# Substitutions in a minibinder against a Staphylococcus aureus Cna B-type domain

The target is a Cna B-type domain-containing protein from Staphylococcus aureus.

Target sequence: TITNKYTPGETSATVTKNWDDNNNQDGKRPTDIKVELYQDGKATGKTATLNESNNWTHTWTGLDEKAKGQQVKYTVEELTKVKGYTTHVDNNDIGNLIVTNKYTPE

Starting binder: SFTFSKVISKEELKRIIEKAEDLKKKLEEKGYTVGLEADEEKEVAVNLVARRNGQLAVNIVVYKYGEGFRIHAYARGEEAEKLLKEFLKLVLSQ

Computed backbone of the complex, before any changes:
């Protein structure tokens, strides 16, 4: 029996939301925000709703580690536009995606 | 920042779960706000999230991977990195 044993690299990506708004001093922080996972710049359709009940974090598992022989780059986009905030995404390594909303009215 | 990833055994997962509350308490004593979910039966068996001033400082995720588990750990900031490294040394073999 010939078995083409292939152990595909799987990985995970964890998105974590940070709020830079002086602990919601102005009361403008939404109760929920929604994010979408991107693979090499393309939307995957995998989304998550982040809120207090899930500690503003979500983990997607079973993701491809490589595609076409190259390391896959995962990032996220915030689908919820939050008035008064500017958004920065940091995905510096190993599926650790950080979305920060800073309160910047005006 | 510090990042770490390793395929781990069920024995290592059990030690992580056993010691995760101690790490949470240590972080809280130093001023972090910490959320911890740990359940070896779940696909994502451990998720620890620690923040200071609203910013992520430590994240530990352990999930089912093949016949075992895989850990992804992250820390940012000198103190958080030290505490995470000490924790990993305590719970992981070698």
């Amino acid at each position: 029996t010939i078995t083409n044993k292939y152990t595909p690299g799987e990985t995970s990506a964890t998105v974590t939301k940070n709020w830079d708004d002086n602990n919601n001093q102005d009361g403008k922080r939404p109760t929920d925000i929604k994010v979408e996972l991107y693979q090499d710049g393309k939307a995957t359709g995998k989304t998550a709703t982040l809120n207090e009940s899930n500690n503003w974090t979500h983990t997607w598992t079973g993701l491809d580690e490589k595609a076409k022989g190259q390391q896959v780059k995962y990032t996220v986009e915030e689908l919820t536009k939050v008035k008064g905030y500017t958004t920065h995404v940091d995905n510096n390594d190993i599926g650790n995606l950080i979305v920060t909303n800073k309160y910047t009215p005006e | 920042s510090f990042t770490f990833s390793k395929v781990i055994s069920k024995e290592e997962l059990k030690r992580i779960i056993e010691k995760a509350e101690d790490l949470k308490k240590k972080l809280e004593e130093k001023g972090y706000t910490v959320g911890l979910e740990a359940d070896e039966e779940k696909e994502v068996a451990v998720n620890l999230v620690a923040r200071r001033n609203g910013q992520l400082a430590v994240n530990i995720v352990v999930y089912k991977y093949g016949e075992g588990f895989r850990i992804h750990a992250y820390a940012r900031g000198e103190e958080a990195e030290k505490l995470l490294k000490e924790f990993l040394k305590l719970v992981l073999s070698q």

None of these binders has been made or assayed, so every structure and binding effect is a prediction.

## Strand 5 and the target loops around S12 and I94

The first variant carries H72K on binder strand 5, where the histidine only grazes target T11, S12 and I94. Predicted affinity increases over the starting design. The lysine hydrogen bonds to T11 and S12, and to the backbone of S12 and I94, probably because its flexible chain brings an amino group to oxygens the ring cannot reach well. Elsewhere, binder E43 and Y63 gain hydrogen bonds to target T61 and S12, respectively, while binder R70 loses a salt bridge to target E65. This variant becomes the reference, the design that subsequent substitutions are made on and compared with.

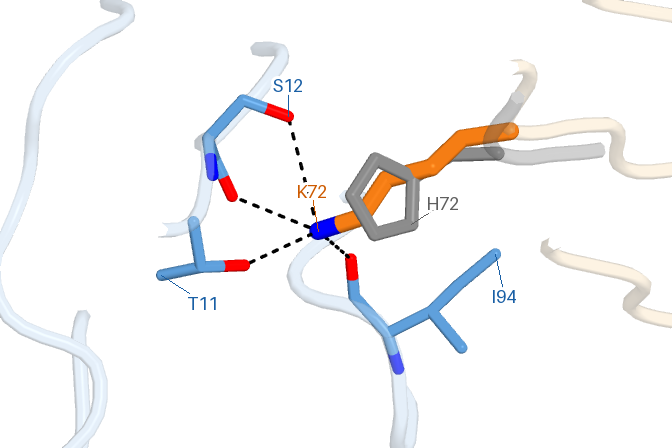
H72K, with the old side chain in gray, the new one in orange, and target T11, S12 and I94 in blue. Each close-up shows one of several predicted models, with close polar atoms joined by dashes; the text counts only contacts that most of the models share.

K72I replaces that hydrogen-bonding lysine with a branched hydrocarbon. The substitution is predicted to be deleterious. Isoleucine rests against target N96 but cannot make the lysine's bonds, and binder Q55 also loses its hold on target N18. The new packing seems a poor trade for the polar contacts, and K72 stays.

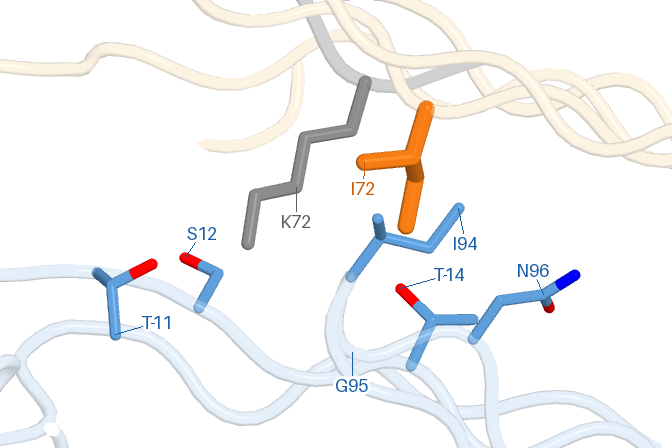
K72I among target T11, S12, T14, I94, G95 and N96.

## The target strand around K17 and N18

Binder R51, on strand 3, hydrogen bonds to the backbone of target K17 and N55. R51M keeps a long side chain but removes the charged tip. Predicted affinity decreases. Methionine merely brushes target T16, K17 and N18, which suggests that the exposed backbone here needs a hydrogen-bond donor and that length alone is insufficient.

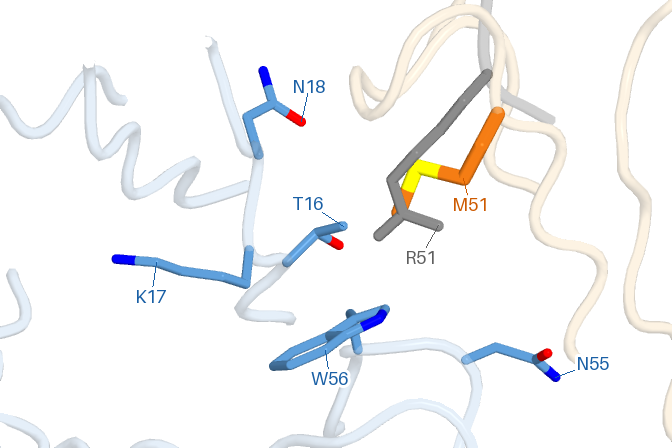
R51M beside target T16, K17, N18, N55 and W56.

L56D puts an acid on binder strand 4, where leucine lies against target T16 and I98 and uses its own backbone to hydrogen bond to N18. This is predicted to be strongly deleterious. The variant has no reliably modelled binding position, so its contacts cannot be read. A plausible explanation is that aspartate removes nonpolar packing and brings a charge next to I98, where shedding water would be costly.

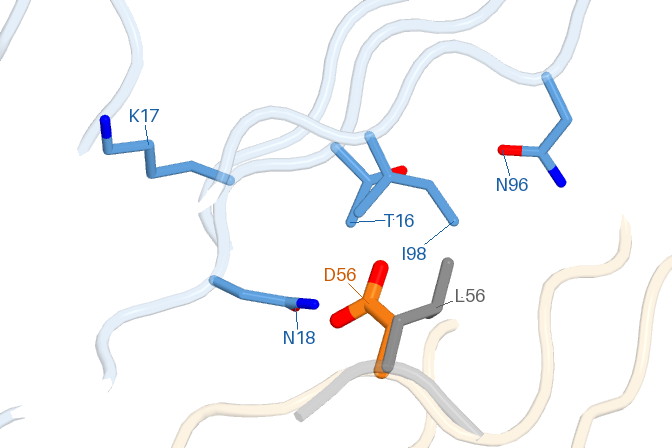
L56D laid onto the reference's pose, with target T16, K17, N18, N96 and I98.

## The edge near target E10

In the reference, R70 on binder strand 5 makes only glancing contact with target E10 and T11. R70Y is predicted to be neutral. The tyrosine finds no consistent partner, and binder Y65 stops packing against E10. Position 70 apparently contributes little in this setting, and the arginine is retained.

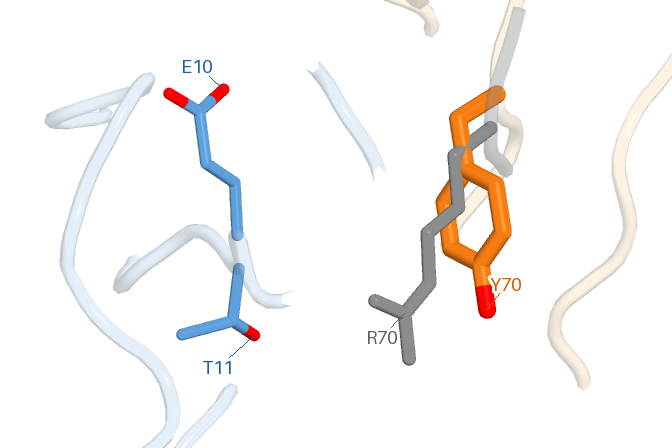
R70Y near target E10 and T11.

## Strand 4 against target N18 and T59

Q55L changes a binder glutamine that packs against target N18 and hydrogen bonds to both N18 and the backbone of W19. The substitution is predicted to be beneficial. Leucine keeps only the packing against N18, so the contacts alone do not explain the gain. Perhaps the glutamine's bonds barely repay the cost of displacing water, while leucine covers the same surface more cheaply. The reference now carries H72K/Q55L.

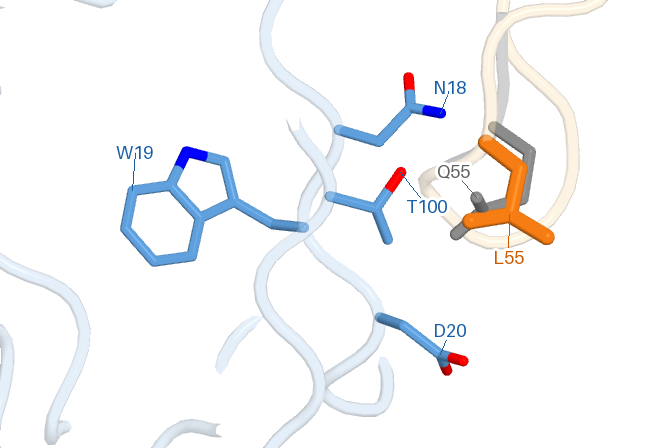
Q55L with target N18, W19, D20 and T100.

Further along strand 4, binder V61 sits against target T59, and V61L enlarges it by one carbon. Predicted affinity decreases sharply. No trustworthy bound arrangement emerges, leaving the cause uncertain. Leucine may be too bulky for the space, and it lacks the beta-branching that suits valine to a strand.

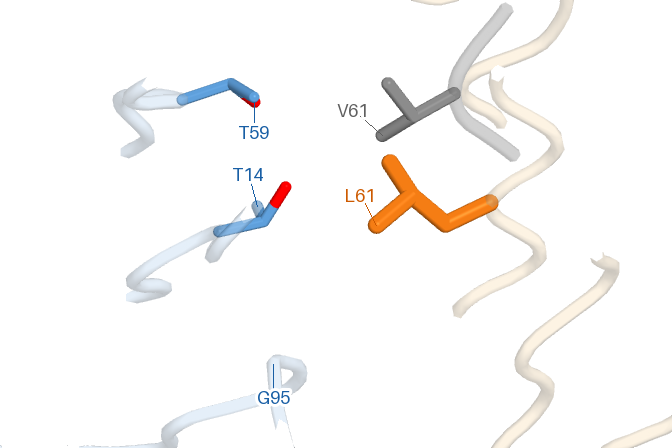
V61L next to target T14, T59 and G95.

L55T exchanges the binder leucine covering target N18 for a shorter, partly polar residue. The variant has lower predicted affinity than the reference. Threonine hardly reaches N18, and contacts gained elsewhere, including binder T3 against target I94, do not compensate. Together with Q55L, this suggests that position 55 benefits from both reach and nonpolar character.

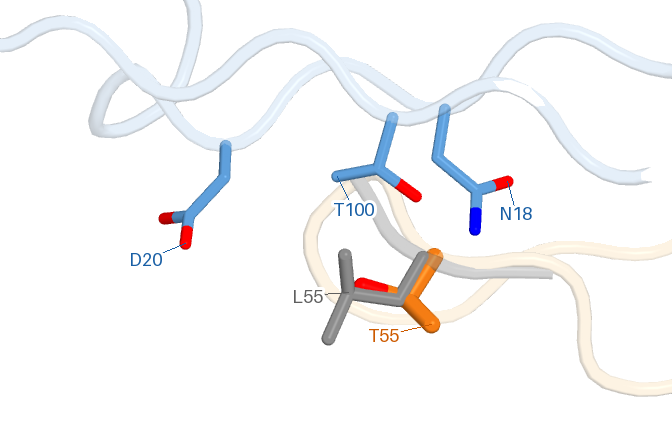
L55T with target N18, D20 and T100.

## Strands 2 and 3 near target N55

R51K keeps the positive charge of the binder arginine that bridges the backbone of target K17 and N55. Predicted affinity is essentially unchanged. Lysine holds on to K17 but loses N55. Since methionine makes neither bond and fares worse, a positively charged donor that reaches K17 may be enough. The reference keeps R51.

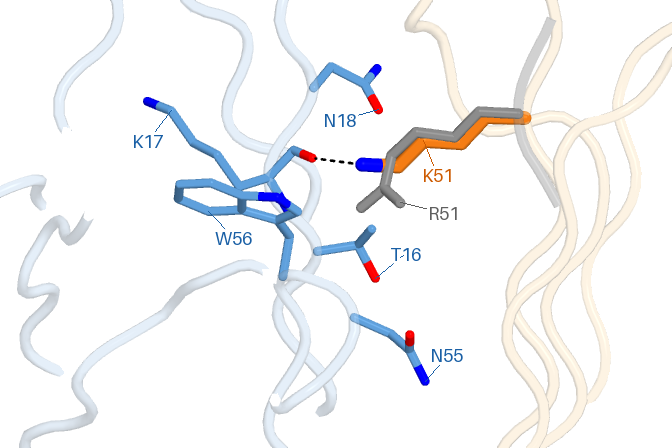
R51K beside target T16, K17, N18, N55 and W56.

On binder strand 2, G35 makes faint contact with target N55, and G35P swaps this flexible residue for a rigid ring. The effect is predicted to be neutral. Proline packs against N55, but binder E43 and V61 lose their contacts with target T61 and T59. Gains and losses may cancel, and the proline is not carried forward.

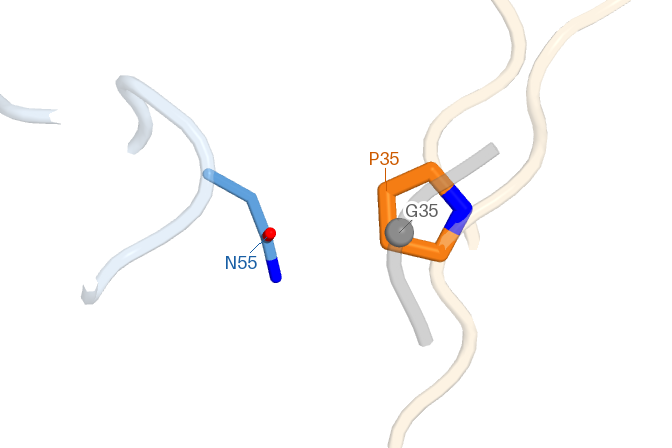
G35P facing target N55.

## Packing around target I98 and T59

Binder Y74, on strand 5, lies across target N96 and I98. Removing its hydroxyl with Y74F leaves predicted affinity about where it was. Phenylalanine touches the same residues, so the hydroxyl appears dispensable, although the reference retains tyrosine.

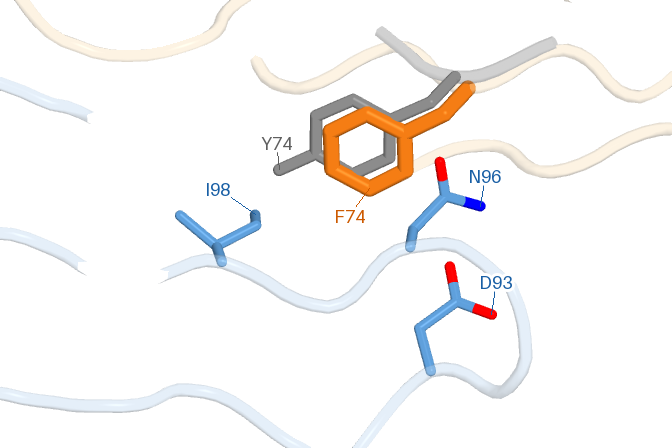
Y74F with target D93, N96 and I98.

V44I adds a carbon to a binder loop residue that leans on target T59. This is predicted to be neutral and is not adopted. Isoleucine makes the same contact and finds no new one. A loop may accommodate extra bulk more easily than strand position 61, even though both face the same threonine.

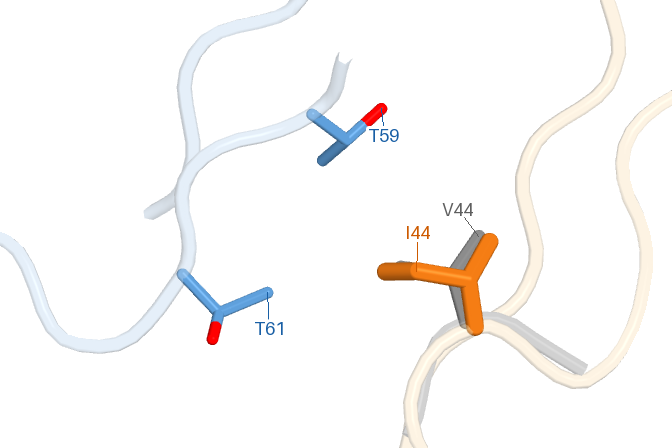
V44I near target T59 and T61.

V61E introduces a longer, charged side chain where the binder's strand 4 valine meets target T59. A large decrease in predicted affinity follows. Yet glutamate still packs against T59 and hydrogen bonds to target S12, T14 and T59, while binder Y63 loses its bond to S12. The new bonds probably fail to repay the cost of burying a carboxylate. As leucine is also strongly disfavored, limited space could underlie both results.

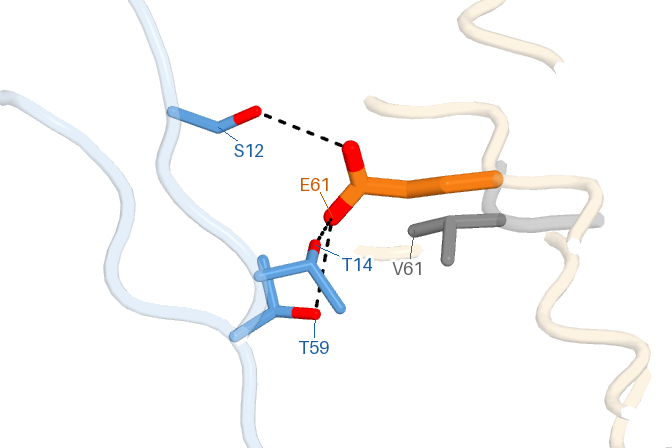
V61E among target S12, T14 and T59.

## Strands 4 and 5 near target N96

K72F places an aromatic ring where the binder lysine hydrogen bonds to target T11 and S12, including the S12 backbone. It is predicted to be strongly deleterious. Like isoleucine, phenylalanine settles against target N96 and supplies none of those bonds. Both results point to a need for a polar tip, and the ring's bulk may add to the penalty.

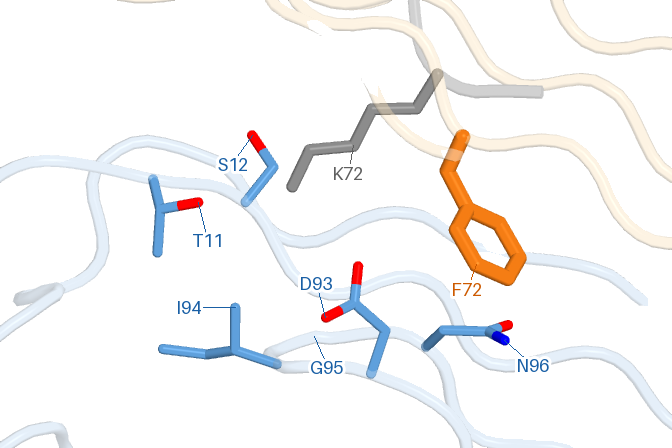
K72F with target T11, S12, D93, I94, G95 and N96.

N59Q lengthens an amide on binder strand 4 that only skims target T14 and G95. Predicted affinity shows no clear change. Glutamine hydrogen bonds to target T16 and T57, and binder T3 gains a bond to target D93, but binder V61 comes away from target T59. The added bonds may do little more than replace those made with water. N59 remains.

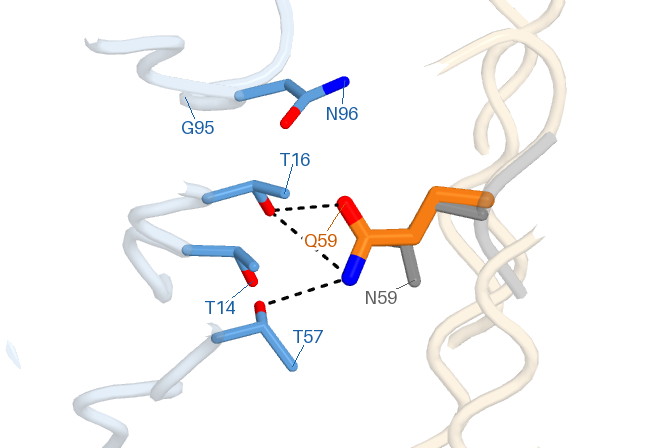
N59Q amid target T14, T16, T57, G95 and N96.

Y74E replaces the binder ring lying over target N96 and I98 with an acid. The substitution is predicted to be neutral, and the reference is unchanged. Glutamate gives up the packing and hydrogen bonds to target N92 and N96 instead. This site seems to accept aromatic packing and polar contacts about equally.

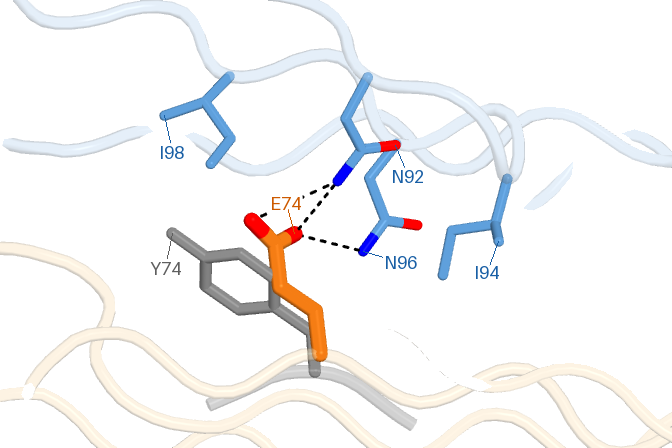
Y74E with target N92, I94, N96 and I98.

## The whole interface

The best design overall carries H72K/Q55L. Its predicted affinity is far higher than that of the starting binder, and its interface is modelled with confidence.

Final binder: SFTFSKVISKEELKRIIEKAEDLKKKLEEKGYTVGLEADEEKEVAVNLVARRNGLLAVNIVVYKYGEGFRIKAYARGEEAEKLLKEFLKLVLSQ

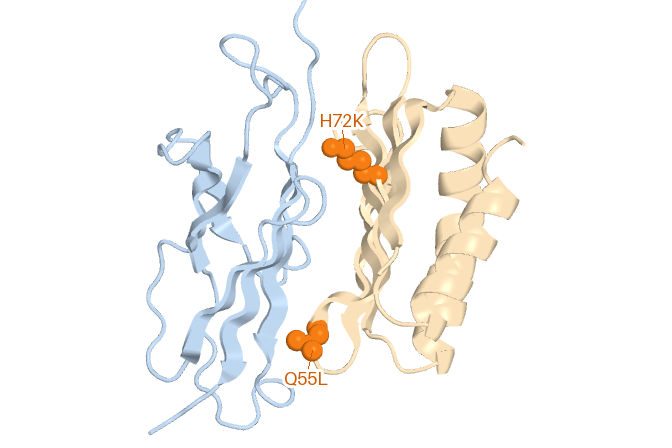
The final complex, with the target in pale blue, the binder in pale orange, and the H72K/Q55L side chains as orange spheres.

The predictions favor long, positively charged hydrogen-bond donors at two binder positions: lysine at 72, reaching target T11 and S12, and arginine or lysine at 51, reaching the backbone of target K17. On binder strand 4 they favor nonpolar side chains of a fitting size, with leucine at 55 over target N18, leucine at 56 against T16 and I98, and a compact valine at 61 against T59. Binder positions 35, 44, 59, 70 and 74 tolerate the substitutions tried without a clear predicted gain.

The changes to avoid, on these predictions, are hydrophobic replacements at binder positions 51 and 72, a short polar residue at 55, an acid at 56, and a larger side chain at 61, whether nonpolar or acidic. Extra hydrogen bonds are an unreliable guide on this threonine-rich surface: they accompany higher predicted affinity at 72, no change at 59 and a steep loss at 61.